Editing a minibinder against a Neglectibacter FeoA family protein

Target sequence: MNQNFQLNDLRPGQTASVSSLSVEGTMRRRLQDMGLIEGTRVECIGVSPLGDPAAYLIRGAVVALRKKDAGGIGIEGSSISRSRETSPSFSRRKGDRPAAHTVPLGTVRD

Starting binder, 75 residues: SEAEEILRMAEYFLRLAEEKGNEKLVEAYKEQIKRVKEAARSGSSRARRRIIITLLLLYAPLADEDIVVFDLDPQ

Structure prediction before any mutation:
Amino acid sequence: MNQNFQLNDLRPGQTASVSSLSVEGTMRRRLQDMGLIEGTRVECIGVSPLGDPAAYLIRGAVVALRKKDAGGIGIEGSSISRSRETSPSFSRRKGDRPAAHTVPLGTVRD
Amino acid sequence: SEAEEILRMAEYFLRLAEEKGNEKLVEAYKEQIKRVKEAARSGSSRARRRIIITLLLLYAPLADEDIVVFDLDPQ
Repeated sequence: MNQNFQLNDLRPGQTASVSSLSVEGTMRRRLQDMGLIEGTRVECIGVSPLGDPAAYLIRGAVVALRKKDAGGIGIEGSSISRSRETSPSFSRRKGDRPAAHTVPLGTVRD
Repeated sequence: SEAEEILRMAEYFLRLAEEKGNEKLVEAYKEQIKRVKEAARSGSSRARRRIIITLLLLYAPLADEDIVVFDLDPQ
């Protein structure tokens, strides 16, 4: 009954596989375009000290999602596991840069 | 140093929060600046990573968008 898990149930340091998307319209399309599809592994890497949003690692990108949006992303409860601590890399994309509200760290430096 | 880079990033975001008049974010960024200085004394890379992620999460509401993607690939 209440055995379905959602992405916002994931705690920092945990990973899980996506099982479904129930989010609406263009949000659904954007998430799918980023690779957030059934079977994709996601990791929660932090939660805002103000309680929302949370940060998720999805195919090497760090994506901030609010609770209301993460709650529309199903995860498979049996797939929840702890992340490895040995490889905390902020992966570099191969020249591929998403258009949605990217914060360029270079603006703060140099 | 990395601590100096993180402080510059935090001060940049603090200024953005001030320009938008978001008092709760202003206080949150000031707290993170204090934590960066503490982490610099300890030398903990894990603490620095957590602070960077926190700074980015505090920024997300300022972007006025439901999805915010952070590119952490440095120049």

The site is a largely nonpolar face of this FeoA family protein, taking in the strands around Ile45 and Val62, the Pro49 and Leu50 loop, and a helix bearing Met27 and Arg30. The binder meets it mainly with its third helix and the loop and short strand that follow. Every structure and outcome here is computed, not measured. Each trial edits the best design so far, which I call the baseline.

Trial 1 is Leu56Met/Leu57Ala/Phe70Tyr, and its predicted hold on the target is much looser than the baseline's. No reliable pose emerges. In the baseline, binder Leu57 on helix 3 nestles against target Gly46 to Ser48 and Pro53 to Ala55, a surface alanine is probably too short to fill. Tyrosine also adds a hydroxyl where binder Phe70 meets target Val62 and Ala64, so the blame can't be assigned to one edit.

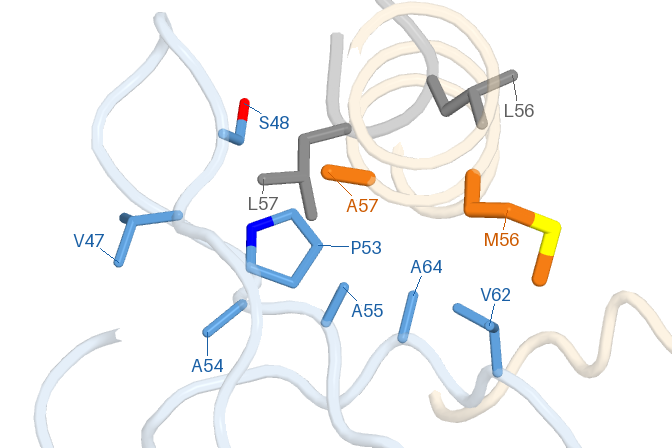
Binder Leu57Ala and Leu56Met near target Val47, Pro53 and Ala55, with old side chains gray, new ones orange and target residues blue. The close-ups each come from a single predicted structure, whose polar contacts are dashed; the text follows the consensus of the predictions, so the two can differ.

Trial 2 swaps in Phe13Tyr/Ile67Val/Asp71Asn, which leaves predicted binding about the same. Binder loop residue 67 keeps target Met27, Met34 and Leu65 but, as the shorter valine, loses Arg30 and Leu31. Binder Asn71 gives up target Thr102 and grazes Ala61, Tyr13 has no lasting contact, and the pose shifts. A smaller nonpolar side chain seems tolerable at 67.

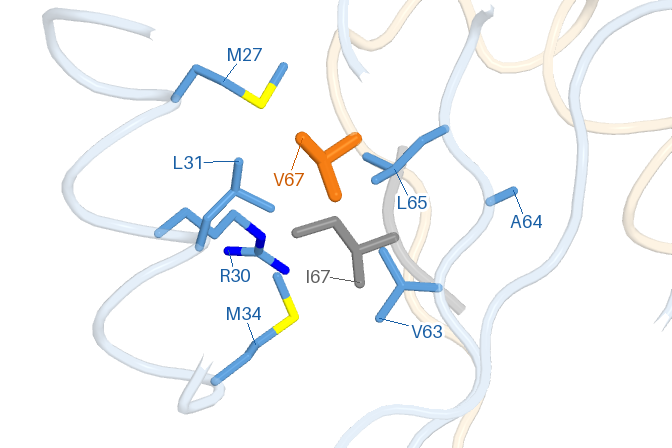
Binder Ile67Val with target Met27, Arg30, Leu31, Met34 and Leu65.

Trial 3, Met9Val/Tyr59Phe/Ile67Lys, is predicted to bind far more weakly than the baseline. The complex can't be placed with confidence. Lysine brings a positive charge to a greasy patch beside target Arg30, a plausible cause, though the edits also alter binder side chains resting on target Val108 and Val103.

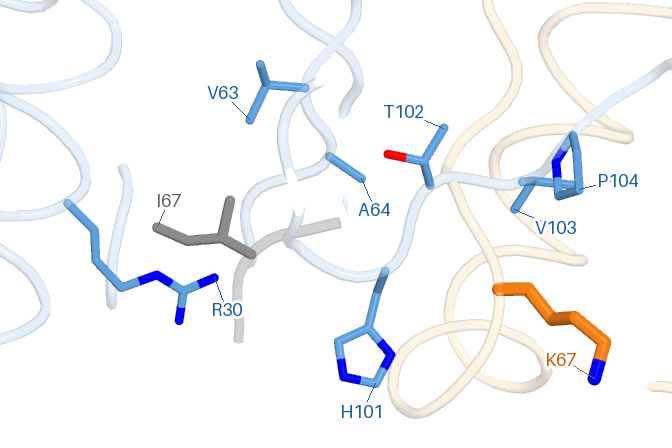
Binder Ile67Lys, laid onto the earlier design's pose, with target Arg30, Val63 and Ala64.

Trial 4, Ala28His, is strongly unfavorable for predicted binding. Binder Ala28, on helix 2, has no consistent target contact in this baseline, and the variant has no dependable pose. The contacts don't explain the loss.

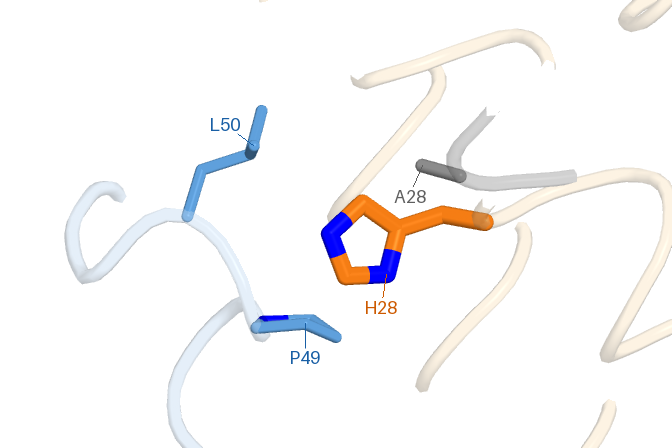
Binder Ala28His near target Pro49 and Leu50.

In trial 5, Ile53Leu/Ala63Pro/Glu65Gln, the modelled hold is weaker. Its docking is uncertain. Binder Ile53 lies against target Ile45 and Phe90, and leucine changes the branching there. Proline may distort the end of helix 3, where binder Ala63 meets target His101, and glutamine can't keep binder Glu65's salt bridge to target Arg30. Any of these could contribute.

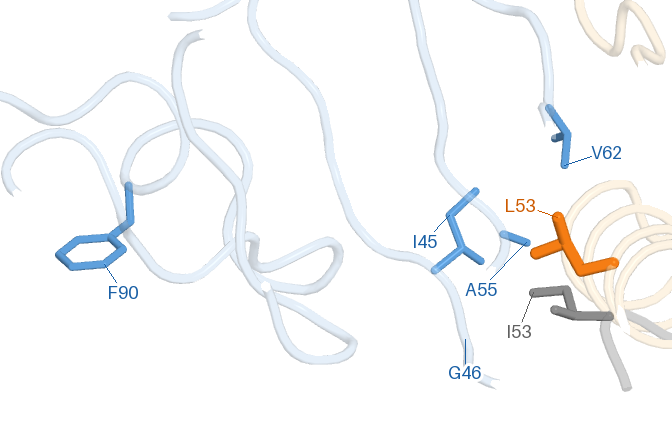
Binder Ile53Leu with target Ile45, Ala55 and Phe90.

Trial 6, Leu57Ala/Ile67Asn/Asp73Pro, has a far looser computed grip than the baseline. No convincing complex results. It trims binder Leu57, puts a polar amide in place of nonpolar Ile67, and replaces Asp73, which touches target Arg92. Losing hydrophobic packing in two places is the likeliest explanation.

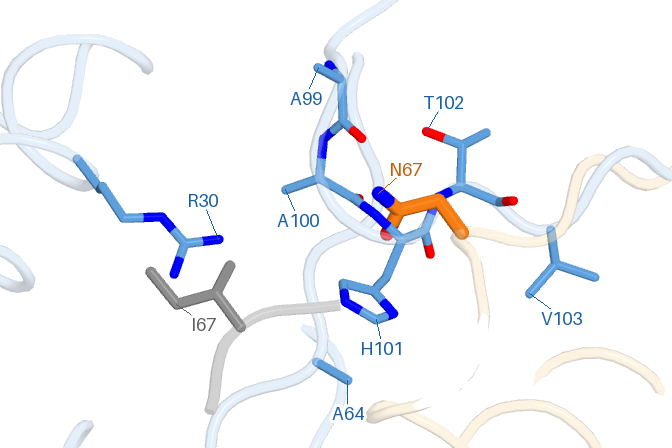
Binder Ile67Asn, laid onto the earlier design's pose, with target Arg30, Ala64 and His101.

Trial 7 introduces Leu57Ile/Phe70Ser/Gln75Lys, which severely impairs predicted binding. The pose is left unresolved. Isoleucine is as hydrophobic as leucine but branches nearer the backbone, so it may fit the hollow by target Ala55 poorly. Serine also removes the binder ring covering target Val62, Ala64 and Val103, which could be enough by itself. Binder Gln75 has no stable contact to lose.

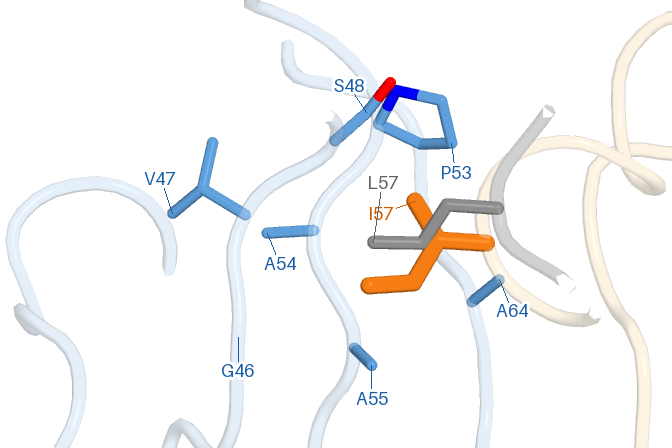
Binder Leu57Ile among target Val47, Ser48, Pro53 and Ala55.

Trial 8, Phe13Tyr/Ile53Ser/Tyr59Phe, is expected to bind much more weakly than the baseline. It yields no trustworthy arrangement. Binder Tyr13 was tolerated in trial 2, which points toward the other edits. Small, polar serine would cover target Ile45 and Phe90 poorly, although the loss of binder Tyr59's hydroxyl near target Val103 isn't tested separately.

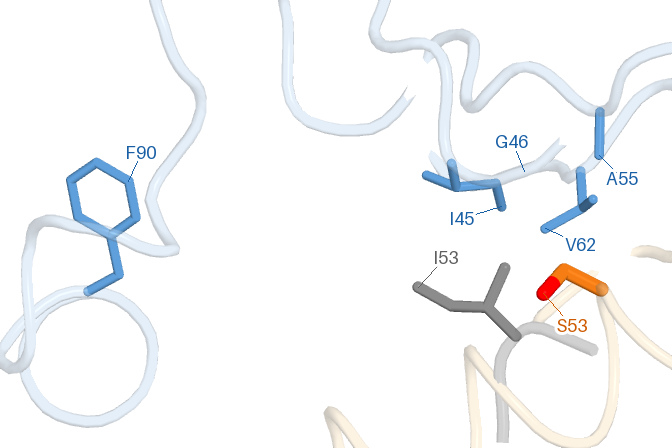
Binder Ile53Ser with target Ile45, Val62 and Phe90.

Trial 9, Leu25His/Glu65Leu/Val68Leu, is favorable for predicted binding and becomes the baseline. Binder His25 still rests on target Leu50, and Leu68 keeps the backbone hydrogen bond to target Ala64 while leaving His101. Binder Leu65 gives up the salt bridge to target Arg30 and only brushes Arg66, so that bridge appears dispensable.

The pose also moves. Binder Lys24 reaches target Leu50 and binder Ile67 reaches target Val63, while the binder's contacts from Leu57 to Gly46, Asp66 to Met27 and Ile67 to Leu31 disappear. The gain may come from this reseating, and it belongs to the three edits together.

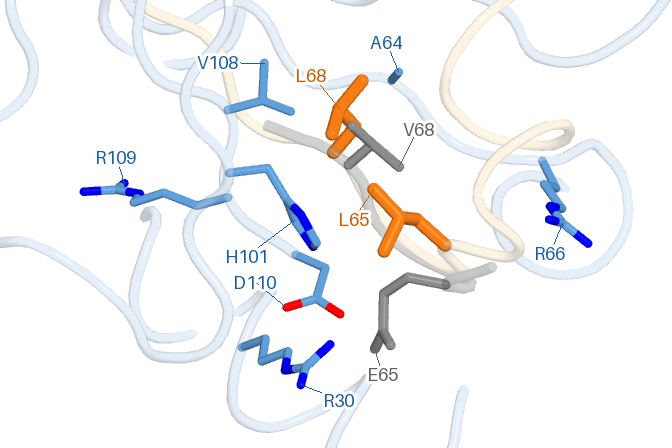
Binder Val68Leu and Glu65Leu with target Arg30, Ala64, Arg66 and Val108.

With Ile67Met in trial 10, the predicted hold is stronger, and the edit is carried forward. In the shifted pose, binder Ile67 touches target Met27, Val63 and Leu65. Methionine keeps those and adds Arg30, Leu31 and Met34. This lone edit earns the credit, probably because a long, flexible, uncharged side chain reaches across the patch between the target's helix and strand. That reading also fits the poor predictions for the lysine and asparagine variants.

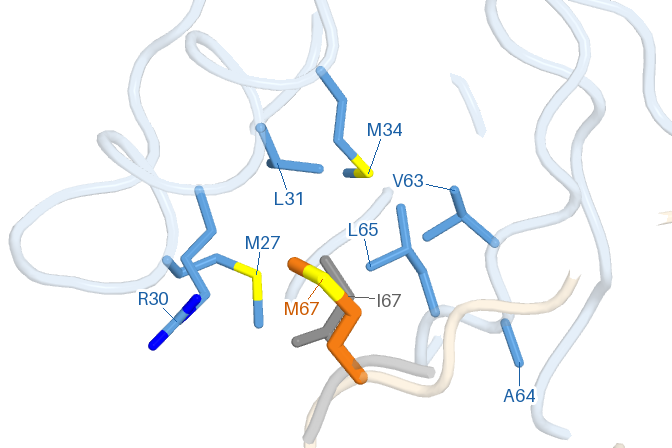
Binder Ile67Met among target Met27, Arg30, Leu31, Met34, Val63 and Leu65.

Trial 11, Arg8Gly/Met9Ile/Leu57Arg, holds the target far more loosely than the baseline in the prediction. No clear binding mode appears. Binder Leu57 now also touches target Ala64, and arginine would force a long, charged group into that snug, uncharged spot. Glycine may also destabilize helix 1, next to where binder Met9 meets target Leu105.

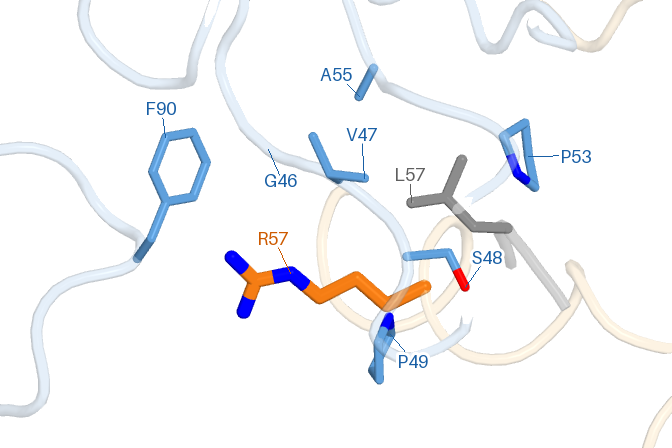
Binder Leu57Arg with target Val47, Ser48, Pro53 and Ala55.

Trial 12 makes the Met9Leu/Leu65Arg/Asp66Glu change, which sharply reduces computed binding. Binder Arg65 trades leucine's packing on target Val108 and Asp110 for a salt bridge to Asp110. Binder Glu66 loses the salt bridge that aspartate makes with target Arg66, and Leu9 leaves target Leu105, only skimming Val103. Binder Leu57 and Tyr59 also lose target Ala64 and Val108, respectively. The new ion pair apparently can't make up for all this.

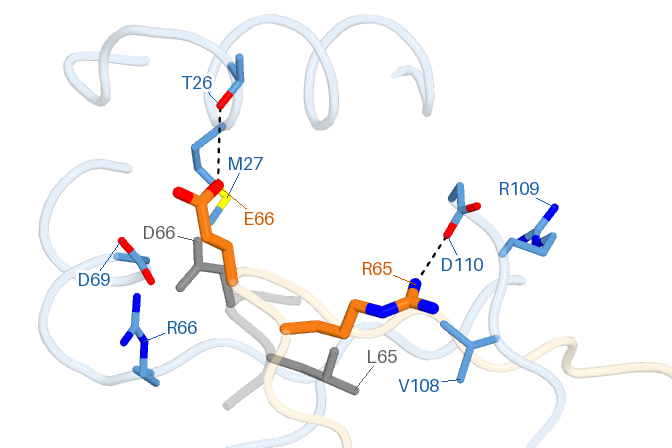
Binder Asp66Glu and Leu65Arg with target Arg66, Asp69, Val108 and Asp110.

Trial 13, Met9Trp/Leu58Trp/Leu68Val, is predicted to bind far less strongly than the baseline. The binder finds no settled position. Bulky tryptophans replace binder side chains lying on target Leu105 and on Pro49 and Leu50, so crowding is a reasonable guess. The return to valine at 68 may also cost the contact with target Val108.

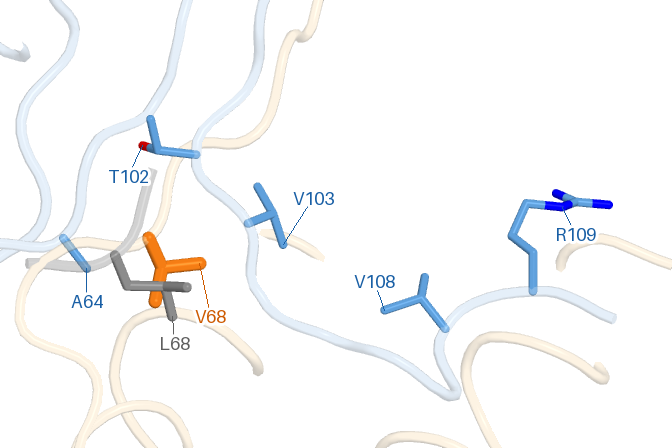
Binder Leu68Val with target Ala64, Val103 and Val108.

Trial 14, Ile53Glu, is highly unfavorable in the modelled complex. The pose becomes unreliable, and this time there is just one edit to blame. Binder Ile53 sits against target Ile45, where a carboxylate would presumably shed water without finding a charged partner. Given the leucine variant in trial 5, shape may matter here as well as greasiness.

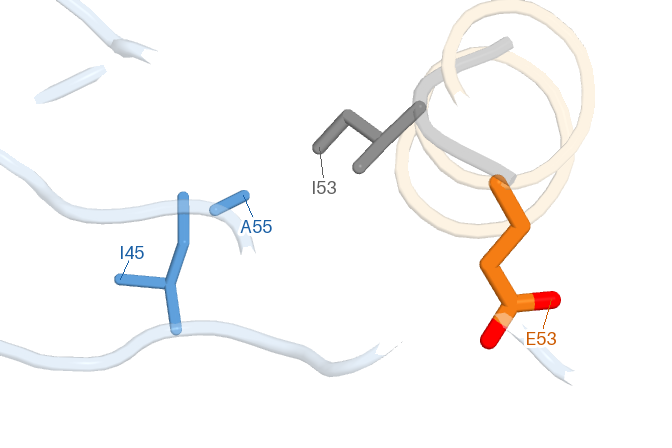
Binder Ile53Glu beside target Ile45 and Ala55.

In trial 15, Met9Phe/Leu56His/Leu57Phe, the expected hold is much weaker. There is no credible pose to inspect. Binder Leu56 has no regular target contact in this baseline, whereas Met9 and Leu57 both do. A rigid ring may not fit where Leu57 meets target Pro53, Ala54 and Ala55, though the companion edits leave that unproven.

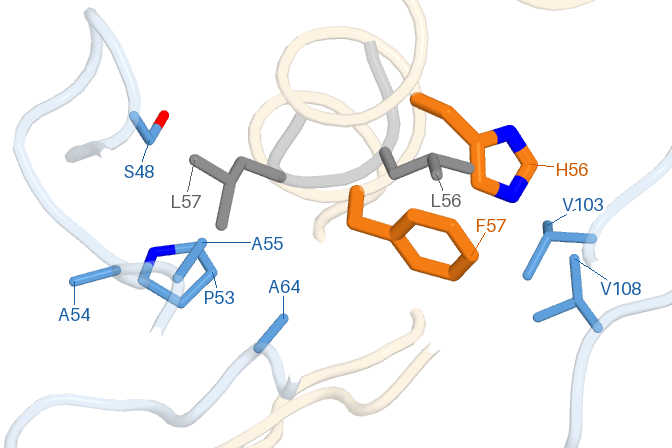
Binder Leu57Phe and Leu56His, laid onto the earlier design's pose, with target Pro53, Ala55 and Val108.

Trial 16, Leu58Tyr, has a predicted grip far looser than the baseline's. Its placement is uncertain too. Binder Leu58 packs against target Pro49 and Leu50, and this single replacement is enough for the drop. Together with the tryptophan variant, it suggests that a large aromatic ring doesn't suit the space beside this loop.

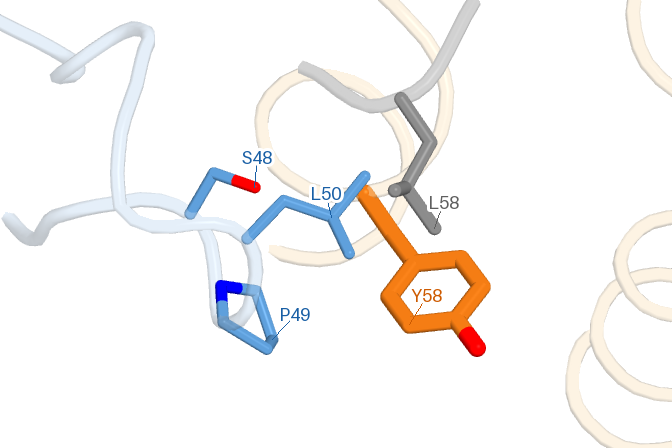
Binder Leu58Tyr against target Ser48, Pro49 and Leu50.

Trial 17 brings in Glu27Arg/Arg35Lys/Pro61Ser, which boosts predicted binding and gives the new baseline. Binder positions 27 and 35, on helix 2, make no persistent target contact before or after. In helix 3, Pro61 lies on target Pro53, while Ser61 only lightly touches Asp52 and Pro53. Nearby, binder Asp64 gains a salt bridge with target Arg66. Removing proline may let the helix end and loop settle differently, but no variant separates the three edits.

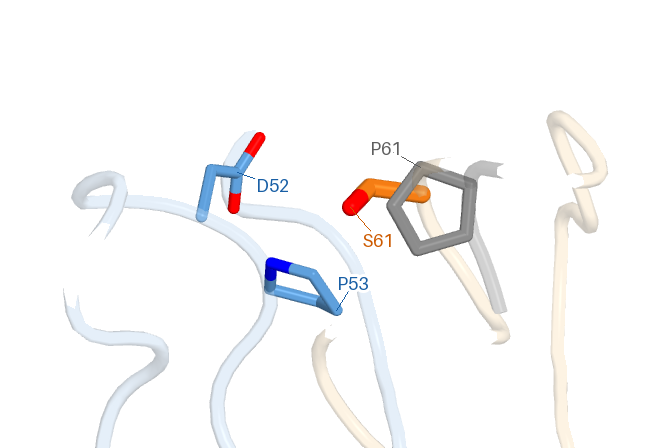
Binder Pro61Ser beside target Asp52 and Pro53.

Trial 18, Lys24Glu, is computed to bind about as strongly as the baseline, so it isn't kept. Both binder side chains, on helix 2, lean on target Leu50. That contact probably uses their carbon stems, leaving the sign of the charge unimportant.

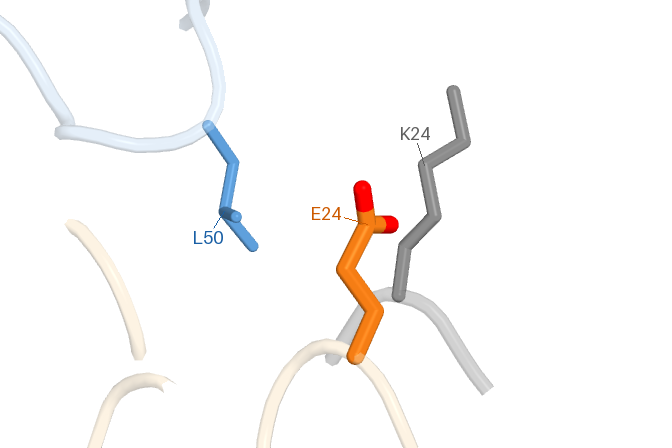
Binder Lys24Glu next to target Leu50.

Trial 19, Val26Ala/Ala28His/Arg50Gln, has essentially no effect on predicted binding, and the baseline stands. Binder His28 touches target Pro49 as well as the Leu50 that alanine now reaches, Gln50 grazes target Ile45, and position 26 stays out of contact. The pose shifts, bringing binder Ile52 onto target Leu105 and Phe70 onto Val108, with a backbone hydrogen bond from binder Asp71 to target Thr107. More contacts don't guarantee a better prediction. Ala28His fared very badly in trial 4, so its effect seems to depend on the surrounding sequence.

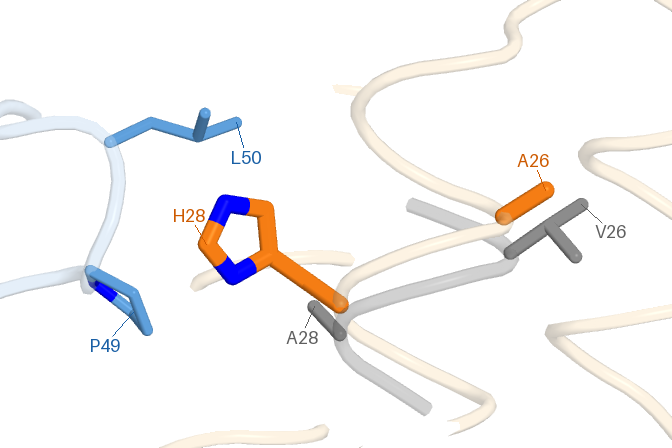
Binder Ala28His and Val26Ala with target Pro49 and Leu50.

The best design overall comes from trial 17 and carries Leu25His/Glu27Arg/Arg35Lys/Pro61Ser/Glu65Leu/Ile67Met/Val68Leu. It is predicted to bind far better than the starting design, with a confidently modelled interface.

Final binder: SEAEEILRMAEYFLRLAEEKGNEKHVRAYKEQIKKVKEAARSGSSRARRRIIITLLLLYASLADLDMLVFDLDPQ

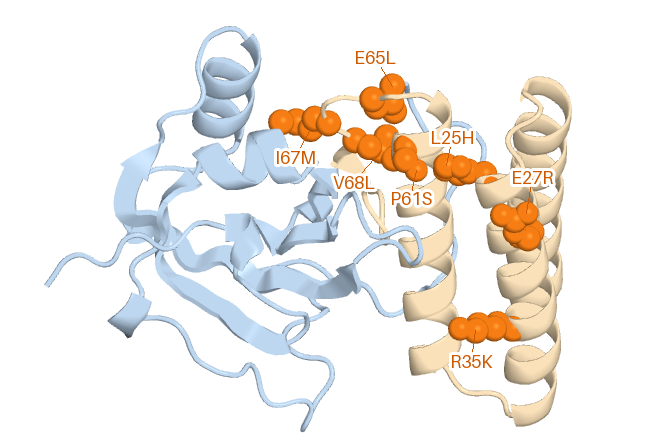
The whole final complex, with the target pale blue, the binder pale orange and side chains that differ from the start as orange spheres.

For this target, the predictions favor medium-sized aliphatic side chains along binder helix 3: Ile53 on target Ile45, Leu57 in the hollow around Val47 and Pro53 to Ala55, and Leu58 on Pro49 and Leu50. They disfavor glutamate at 53 and tyrosine at 58, each tested alone. Every variant replacing Leu57 or Met9, which ends up on target Leu105, also fares much worse, though always alongside other edits.

In the binder's loop, the predictions favor a flexible hydrophobe at 67, with methionine reaching target Met27, Leu31, Val63 and Leu65, and they argue against lysine or asparagine there. The best design keeps leucine at binder position 65, flanked by Asp64 and Asp66, which both pair with target Arg66. Its strand makes backbone hydrogen bonds from Leu68 to target Ala64 and from Phe70 to target Val62, with Val69 and Phe70 adding nonpolar cover. Charge looks negotiable at peripheral binder position 24, but the predictions favor keeping charge and extra bulk out of the helix 3 contacts.